# Reviewing antibody Fv variants against a Nocardiopsaceae DUF6504 domain-containing protein

Target, the DUF6504 protein or possibly one domain of it: MYGAPVTVRAHEGRPERFVWEGRAYTVHRIFDQWASVRSDHAPVRGGTVPKRWFWRVEAGAEGDRGVYELTHDLPSGQWTLVKV

Starting Fv, numbered sequentially along each chain: VH: QVQLVQSGAEVKKPGASVKVSCKASGYTFTNYNIHWVRQAPGQGLEWMGTILVVYGLTNYAQKFQGRVSMTRDTSTSTVYMELSSLRYEDTAVYYCARNSREREKRRSTRSASSFEYWGQGTLVTVSS VL: QSVLTQPASVSGSPGQSITISCTGTSSDVGYLEFVSWYQQHPGKAPKLMIYEVSKRPSGVSSRFSGSKSGNTASLTISGLQAEDEADYYCFSSVEVTNKVFGGGTKLTVL

Predicted structure:
Amino acid sequence: MYGAPVTVRAHEGRPERFVWEGRAYTVHRIFDQWASVRSDHAPVRGGTVPKRWFWRVEAGAEGDRGVYELTHDLPSGQWTLVKV
Amino acid sequence: QVQLVQSGAEVKKPGASVKVSCKASGYTFTNYNIHWVRQAPGQGLEWMGTILVVYGLTNYAQKFQGRVSMTRDTSTSTVYMELSSLRYEDTAVYYCARNSREREKRRSTRSASSFEYWGQGTLVTVSS
Amino acid sequence: QSVLTQPASVSGSPGQSITISCTGTSSDVGYLEFVSWYQQHPGKAPKLMIYEVSKRPSGVSSRFSGSKSGNTASLTISGLQAEDEADYYCFSSVEVTNKVFGGGTKLTVL
């Protein structure tokens, strides 16, 4: 597992806050986003095409700031995180 | 093998619109973003915007908001950039560019911000 | 708007090393972590030389290297050759609607 599961609060699909390792992070800036069909999940069922969103963000907790990558898998709704 | 082939040069009058195409081949079209970058004669490179091909979602540079529209046709693997209300300063070579490769499955990917493959460029001249 | 500042020109003799700087205005975090560098010969599309600060794409000579310190990214070309004469641009994404090229540097090989 290359990313850790993470709880994310989003607004209109855009991540705004996440909780990681017991700390609440605020997203201050979104550097990049992209999306693709999920090549590691080939099955399409009922016309639903599984997709993955990628978000590269500046985020921080309690004044600290860092670069994080968030992945959002659809339709499952799961978010994962990697600290850059 | 990755190729981005753009439509031919255009001459337009001020106030008109131009639509430039960029046909992609040699890769899975829906797995990458396409960016548009322009270069006025004798000037540097200027980023205009991005289209996330799988959804058709766009992000435009603030300077072009309201004048630029980027679309795609997945059946022909083609993206389009349309610039309206043309001015003399819009005279430039317009490039499409694909972002760099996805790193690995199940890993975060970098890439939306580096351009590994470029189209040949399309000269748009705005003159009266 | 964020700006990436490059010198207008640099020059060197064959066999020498030269460095092109790219200085940002941000003090926060990280937008130079993903700097890329492009070479452009007259009449040609740009070519990616360096991505993610210091990584070379396949097919790019090891004479090209990149680094970063503070708010400045650097492209270094060692063993300068005549064909290295071109314009060079740095690039970074500040955010999804604000991605910037430096103003460009003309490299002359004397």
């Amino acid at each position: 597992m290359y990313g850790a599961p993470v709880t994310v609060r989003a607004h209109e699909g855009r991540p705004e806050r996440f909780v990681w390792e017991g700390r609440a992070y605020t997203v201050h800036r979104i550097f990049d986003q992209w999306a693709s069909v999920r090549s590691d999940h080939a099955p399409v069922r009922g016309g639903t095409v599984p997709k993955r969103w990628f978000w590269r963000v500046e985020a921080g907790a309690e004044g600290d700031r860092g670069v994080y990558e968030l992945t959002h898998d659809l339709p499952s709704g799961q978010w994962t995180l990697v600290k850059v | 093998q990755v190729q981005l082939v753009q439509s031919g040069a255009e001459v337009k009058k001020p106030g008109a619109s131009v639509k430039v195409s960029c046909k992609a081949s040699g890769y899975t079209f829906t797995n990458y973003n396409i960016h548009w970058v322009r270069q006025a004669p004798g000037q540097g490179l200027e980023w205009m915007g991005t289209i996330l091909v799988v959804y058709g979602l766009t992000n435009y540079a603030q300077k072009f908001q309201g004048r630029v529209s980027m679309t795609r046709d997945t059946s022909t693997s083609t993206v389009y950039m349309e610039l309206s209300s043309l001015r003399y300063e819009d005279t430039a070579v317009y490039y499409c560019a694909r972002n760099s490769r996805e790193r690995e499955k199940r890993r975060s990917t970098r890439s939306a911000s580096s351009f590994e493959y470029w189209g040949q460029g399309t000269l748009v001249t705005v003159s009266s | 708007q964020s700006v990436l500042t490059q010198p207008a020109s640099v020059s060197g003799s064959p066999g020498q090393s030269i460095t092109i700087s790219c200085t940002g205005t941000s003090s926060d975090v990280g937008y130079l972590e993903f700097v890329s560098w492009y070479q452009q010969h007259p009449g040609k599309a740009p070519k990616l030389m360096i991505y993610e600060v210091s990584k070379r794409p396949s097919g790019v000579s090891s004479r090209f290297s990149g680094s970063k310190s503070g708010n400045t990214a650097s492209l270094t070309i060692s063993g300068l050759q005549a064909e290295d004469e071109a314009d060079y641009y740095c690039f970074s994404s500040v955010e999804v609607t604000n991605k910037v090229f430096g103003g460009g540097t003309k490299l002359t090989v004397l």

All structures and binding effects described here come from prediction, not from laboratory tests.

## VH Tyr55Pro + VH Ser108Arg + VL Glu95Asp

This variant is expected to be a stronger binder than the starting design and becomes the current lead. In CDR-H2, VH Tyr55 lies against target Ala35, Lys51 and Trp53, hydrogen-bonding to the last. Proline cannot donate that bond, but its ring meets target Pro50 and Trp53. The pose shifts, moving VH Val54 onto target Val37, Thr48 and Pro50. The other mutated positions hardly touch the target, so the reseated loop may explain the gain, though no mutation is tested alone.

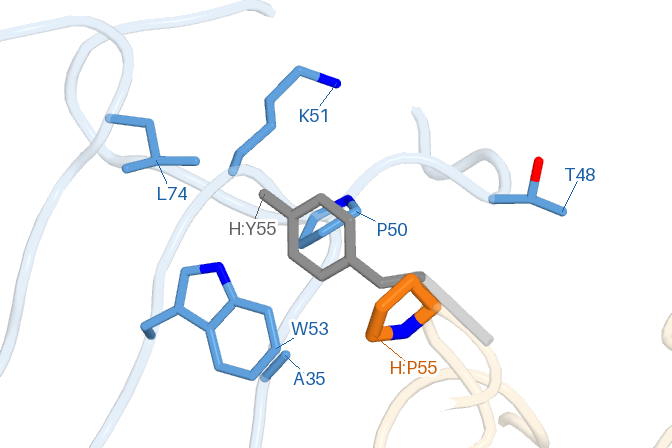
VH Tyr55Pro, with the old side chain gray, the new one orange and target residues, including Pro50, Lys51 and Trp53, blue. Only one of the repeated predictions is pictured each time, with dashes for its possible hydrogen bonds; the description keeps to bonds found in a majority of the models.

## VH Thr109Val

With VH Thr109Val, predicted binding is essentially unchanged, and the lead stays. This CDR-H3 threonine only grazes target Glu69, and valine finds no lasting contact. The hydroxyl appears to contribute little in this pose.

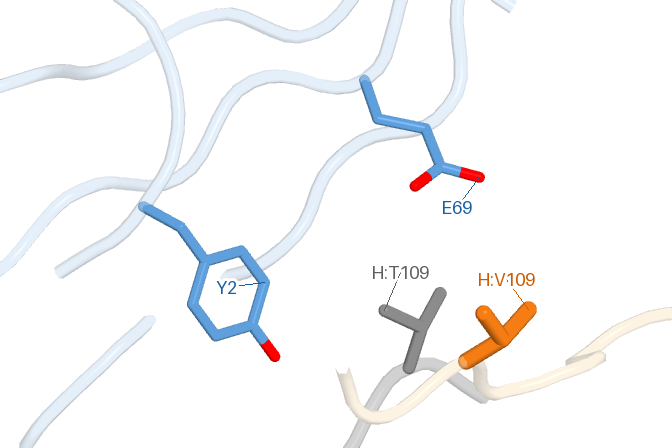
VH Thr109Val with target Tyr2 and Glu69.

## VH Val54Lys + VL Tyr31Lys + VL Val96Tyr

The combination is far inferior by the score and is dropped. The model cannot place it reliably, so only the old contacts offer clues. Lysine puts a charge where VH Val54 meets a largely nonpolar patch, while tyrosine adds bulk where VL Val96, in CDR-L3, fits against target Ile30 and Asp32. VL Tyr31 merely brushes target Arg29, but lysine there could be repelled. Any of these might be responsible.

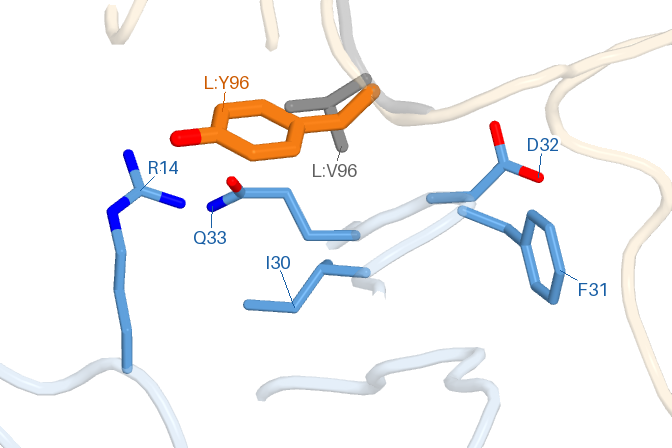
VL Val96Tyr with target Arg14, Ile30, Asp32 and Gln33.

## VH Asn33Gln + VH Val54Ile + VL Ser93Lys

A weaker binder is expected here, and the lead is kept. VH Gln33 preserves the hydrogen bond to the backbone of target Gln33. VH Ile54 keeps target Pro50 and gains a backbone bond to Trp53, but leaves Val37 and Thr48. VL Lys93 trades serine's bond to the target Phe31 backbone for a salt bridge with Asp32. As the pose shifts, VH Leu52 loses target Trp34, and VH Leu57 moves from target Trp53 to Arg14 and Trp55. The new contacts apparently do not repay the losses.

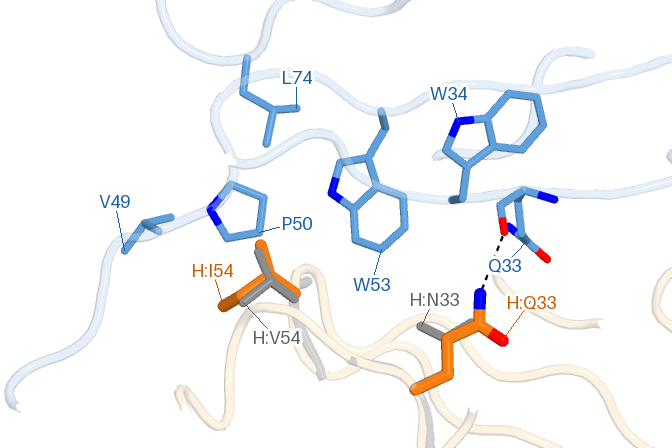
VH Val54Ile + VH Asn33Gln with target Gln33, Trp34, Pro50 and Trp53, the old binder overlaid on the new pose.

## VH Val54Leu + VH Ala112Ile + VL Tyr31Ala

This variant is inferior by the score and is set aside. The Fv docks differently, with VH Leu54 against target Val49 and Pro50. VH Ala112, in CDR-H3, rests on target Asp32 and Trp34, whereas isoleucine holds neither, perhaps because it is too large. VL Ala31 loses only a marginal contact. The changed pose makes individual effects hard to separate.

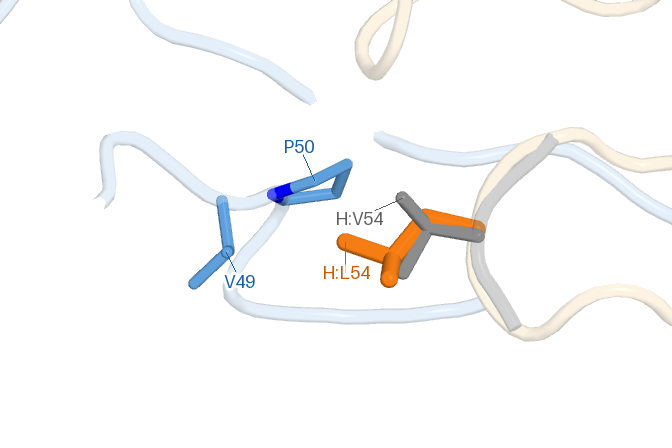
VH Val54Leu with target Val49 and Pro50, the old binder overlaid on the new pose.

## VH Leu52Tyr + VH Leu57Gln + VL Tyr31Lys

Together these mutations are expected to give a much weaker binder, so none is kept. VH Tyr52 still reaches target Gln33, Trp34 and Trp53, but polar VH Gln57 only skims Gln33 and Trp53, which leucine covers. VL Lys31 has no stable partner, and the pose shifts. Crowding at VH 52 and poorer burial of the tryptophan are plausible causes, though the lysine cannot be excluded.

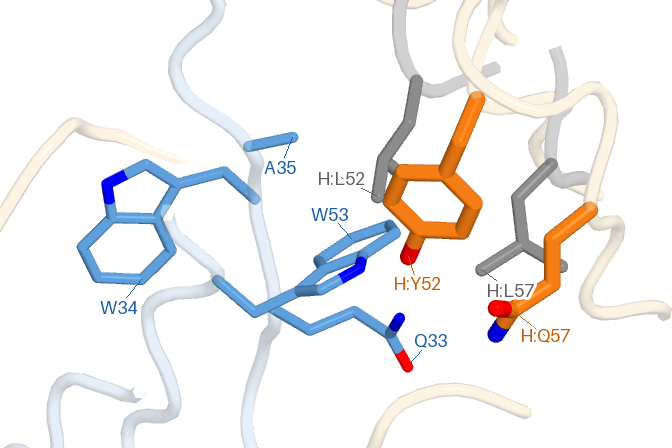
VH Leu52Tyr + VH Leu57Gln with target Gln33, Trp34 and Trp53.

## VH Val54Leu + VH Pro55Phe + VH Ser111Gly

Superior by the score, this variant becomes the current lead. The pose shifts so that VH Leu54 lies on target Ala35, Ser36 and Lys51, and VH Phe55 on Ala35, Lys51 and Trp53, much as the original tyrosine does. Both suit a surface made of a methyl group, lysine's hydrocarbon stem and an indole ring. VH Gly111 forms a backbone hydrogen bond to target Arg56, which serine only approaches. Since VH Leu54 also appears in an inferior variant, its value may depend on its neighbours.

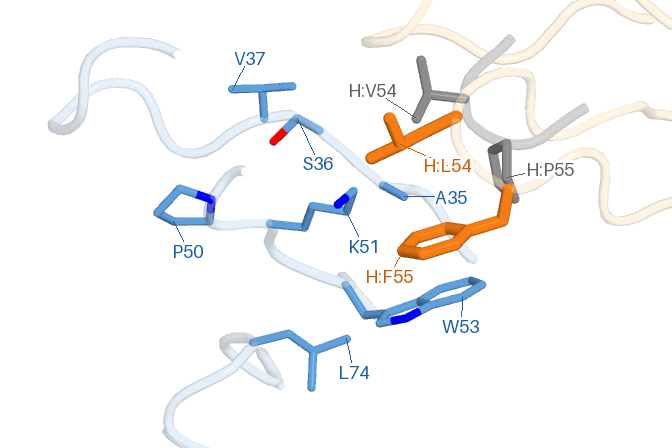
VH Val54Leu + VH Pro55Phe with target Ala35, Ser36, Lys51 and Trp53.

## VL Ser93Lys + VL Val96Trp + VL Lys99Asn

These CDR-L3 mutations yield a variant that is far inferior by the score and is discarded. VL Ser93 and Lys99 both hydrogen-bond to the target Phe31 backbone, and Lys99 also pairs with target Asp32. VL Asn99 does neither, and VL Lys93 restores only the salt bridge. VL Trp96 keeps its backbone bond to target Ile30 and reaches Arg14 and Trp55, but VH Asn59 loses its bond to target Gln33. Extra surface contact seems a poor substitute for this polar network.

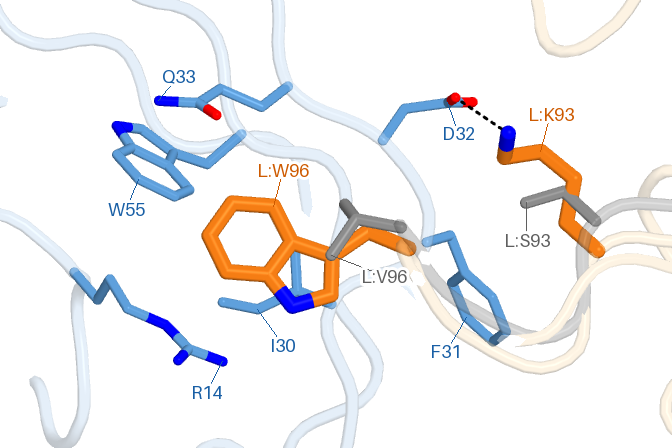
VL Val96Trp + VL Ser93Lys with target Arg14, Ile30, Phe31, Asp32 and Trp55.

## VH Asn31Asp + VL Tyr31Asp + VL Glu33Thr

The score is about level, leaving the lead in place. In CDR-H1, VH Asp31 copies the similarly shaped asparagine, touching target Ser36 and bonding to the Val37 backbone. VL Asp31 gives up tyrosine's contacts with target Phe31 and Glu58, and VL Thr33 stays peripheral. Other CDR-L1 residues pick up target Arg29, Arg65 and Gly66, which may compensate.

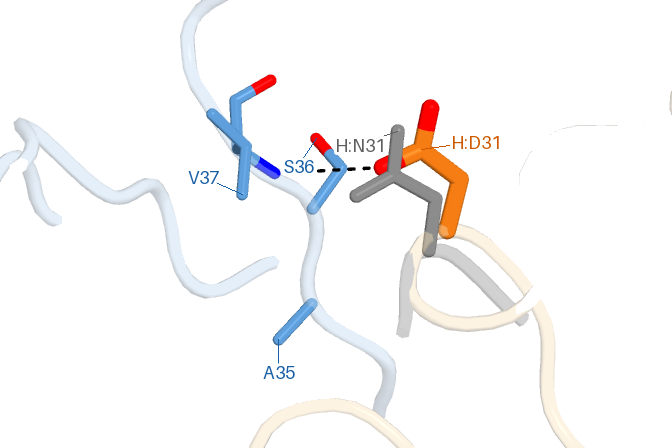
VH Asn31Asp with target Ala35, Ser36 and Val37.

## VH Leu52Val

On its own, VH Leu52Val is expected to make a stronger binder, and it is carried forward as the current lead. Valine retains target Trp34 and Trp53 while releasing Gln33. VL Tyr31 and VL Val96 also shed contacts, so added contact does not explain the gain. A compact, branched side chain may simply fit the tryptophans with less strain.

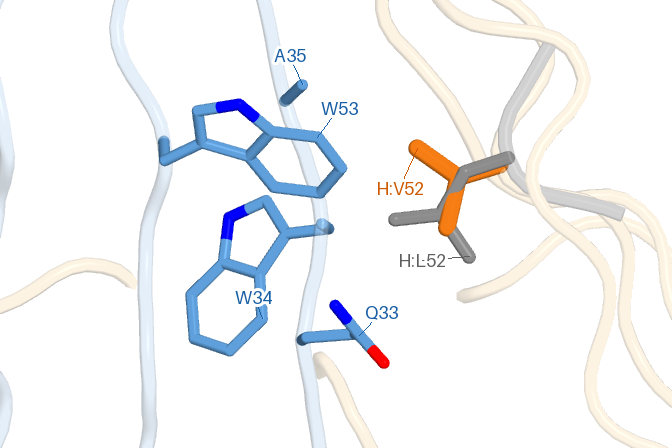
VH Leu52Val with target Gln33, Trp34 and Trp53.

## VH Arg106Ser + VH Arg107Gly + VH Ala112Val

Predicted binding hardly moves, and the lead is retained. Neither CDR-H3 arginine has a firm target contact to lose. VH Val112 sits more loosely on target Trp34 than alanine, and VH Asn33, Val52 and Thr109 lose that ring. A new bond from VL Ser93 to target Asp32 may offset this.

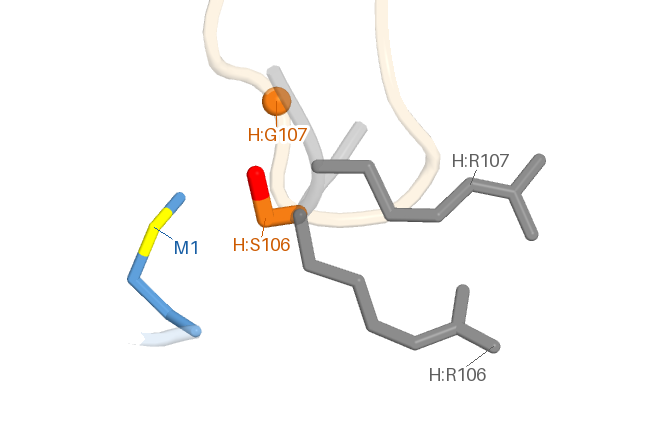
VH Arg107Gly + VH Arg106Ser with target Met1, the old binder overlaid on the new pose.

## VH Asn99Gln + VL Tyr31Ser + VL Glu33Asn

This variant is comparable by the score and is not adopted. All three original residues make little or no contact. VL Ser31 gains a hydrogen bond to target Arg29, VH Gln99 just reaches target Asp32, and VL Asn33 stays free. Meanwhile, VL Ser93 loses its bond to the target Phe31 backbone, so gains and losses may cancel.

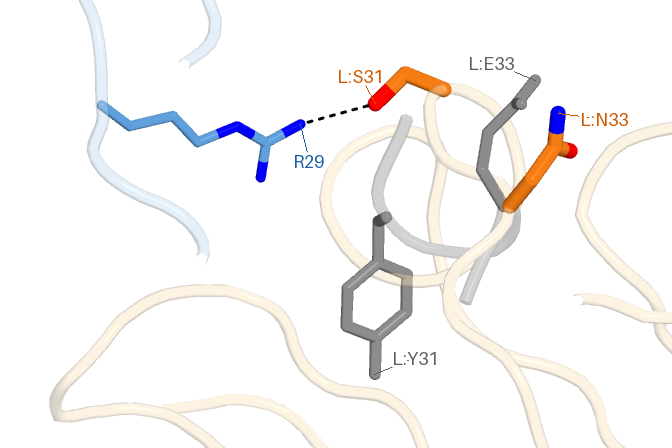
VL Tyr31Ser + VL Glu33Asn with target Arg29, the old binder overlaid on the new pose.

## VH Arg106Glu + VH Thr109Ser + VH Arg110Lys

No real change in binding is expected, so the lead stands. VH Thr109 now touches target Trp34 and bonds through its backbone to Glu69, and serine keeps both partners. VH positions 106 and 110 have no firm contact before or after, which probably explains why even a charge reversal is tolerated.

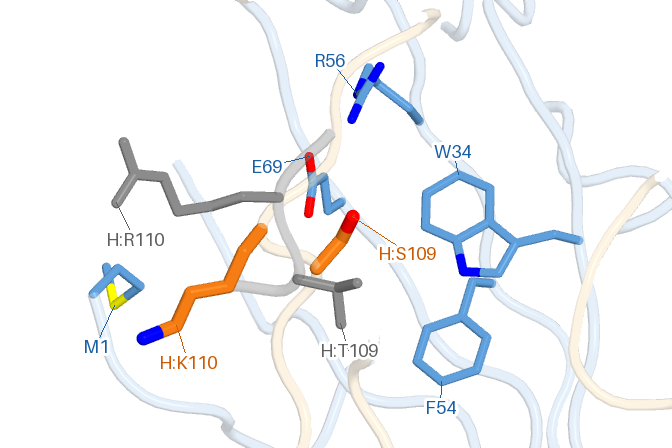
VH Thr109Ser + VH Arg110Lys with target Trp34, Arg56 and Glu69.

## VH Asn31His + VH Leu57Thr + VL Val96Leu

By the score, the variant roughly ties with the lead and does not replace it. VH His31 retains target Ser36 and the bond to the Val37 backbone, while VH Thr57 still covers target Trp53. VL Leu96 keeps valine's contacts, including its backbone bond to target Ile30, and adds Gln33. These positions appear to accept modest changes that preserve their roles.

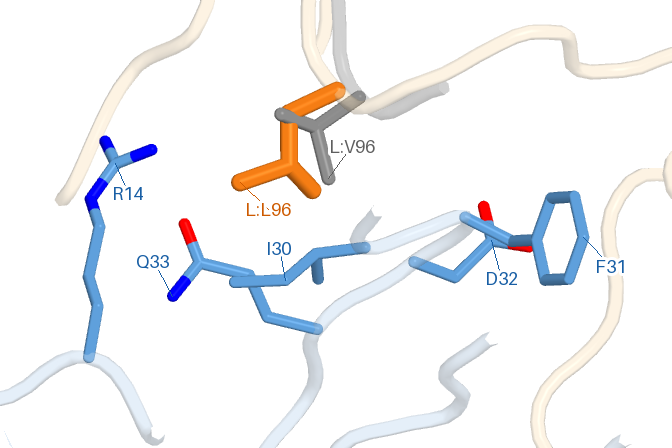
VL Val96Leu with target Ile30, Asp32 and Gln33.

## VL Lys99Asp

Alone, VL Lys99Asp is expected to produce a far weaker binder, and it is rejected. No dependable pose emerges. Lysine donates a hydrogen bond to the target Phe31 backbone and neutralizes Asp32. Aspartate can do neither and would probably repel Asp32. This is the clearest evidence that the site needs its positive partner.

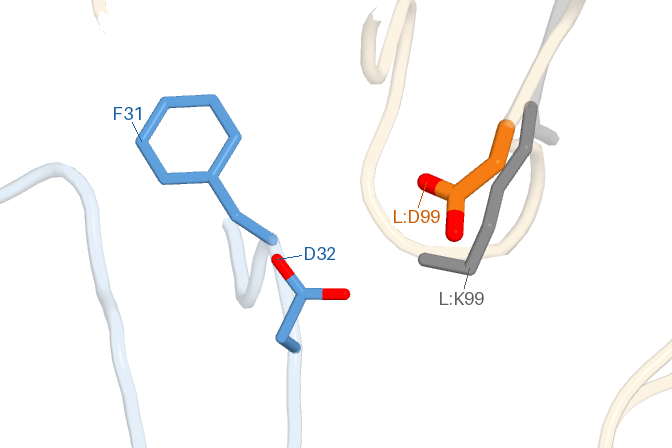
VL Lys99Asp with target Phe31 and Asp32, the variant overlaid on the earlier design's pose.

## VH Leu54Arg + VH Arg107Gly + VL Gly30Ala

The result is far inferior by the score, and the lead is unchanged. VH Arg54 still touches target Ala35 and Lys51, but brings its positive charge close to that lysine. VH Phe55 loses target Lys51, and VH Val52 loses Trp34. Repulsion is the likeliest cause, because VH Arg107Gly occurs in a neutral variant and VL Ala30 makes only faint contacts.

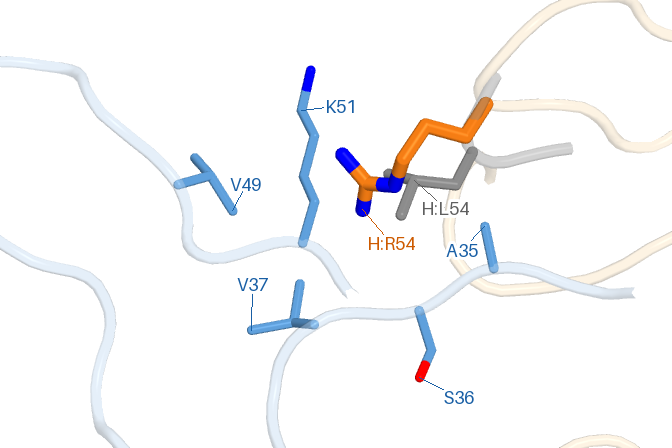
VH Leu54Arg with target Ala35, Ser36 and Lys51.

## VH Val52Gln + VH Arg110Ile + VL Tyr31Asp

This variant is expected to be a weaker binder and is not kept. VH Gln52 touches target Trp34, Ala35 and Trp53 and bonds to Gln33, but VH Asn59 loses its own bond there. The long polar side chain may suit the tryptophans less well than valine. VH Ile110 has no lasting contact. VL Asp31 sits near the like-charged target Glu58, although that mutation is tolerated in an earlier variant.

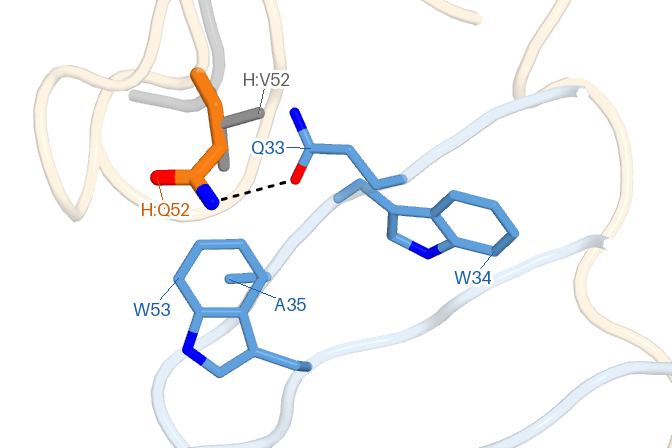
VH Val52Gln with target Gln33, Trp34, Ala35 and Trp53.

## The final design and what the predictions favor

The best design is the lead established by VH Leu52Val: VH: QVQLVQSGAEVKKPGASVKVSCKASGYTFTNYNIHWVRQAPGQGLEWMGTIVVLFGLTNYAQKFQGRVSMTRDTSTSTVYMELSSLRYEDTAVYYCARNSREREKRRRTRGASSFEYWGQGTLVTVSS VL: QSVLTQPASVSGSPGQSITISCTGTSSDVGYLEFVSWYQQHPGKAPKLMIYEVSKRPSGVSSRFSGSKSGNTASLTISGLQAEDEADYYCFSSVDVTNKVFGGGTKLTVL

It differs from the start by VH Leu52Val + Val54Leu + Tyr55Phe + Ser108Arg + Ser111Gly and VL Glu95Asp. It is far superior by the score, with a confidently modelled interface.

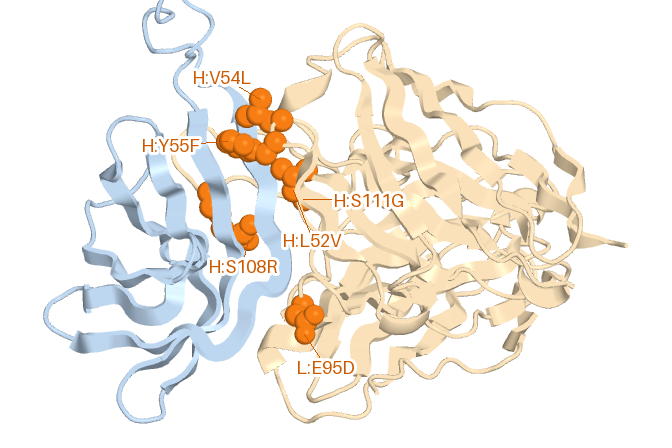
The final complex, with the target pale blue, the binder pale orange and side chains differing from the start as orange spheres.

The predictions favor a polar anchor on the target strand from Arg29 to Gln33. Keep VL Lys99 against target Asp32 and the Phe31 backbone, with small hydroxyl side chains at VL 93 and VH 113. Preserve the backbone bond from VL 96 to target Ile30, using valine or leucine. VH Asn33 and Asn59 bond to target Gln33, and VL Asp28 pairs with target Arg29, though these contacts are not tested in isolation.

Beside this anchor, target Trp34, Ala35, Lys51 and Trp53 favor nonpolar CDR-H2 side chains: compact valine at VH 52, leucine at 54 together with phenylalanine at 55, and leucine or threonine at 57. VH 112 appears to prefer a small residue. VH 31, 106, 107 and 110 and VL 33 tolerate change.

Above all, avoid an acid at VL 99. Positive charge at VH 54, lysine at VL 31 or 93, aromatics at VL 96, and tyrosine or glutamine at VH 52 appear only in inferior variants, although always alongside other mutations.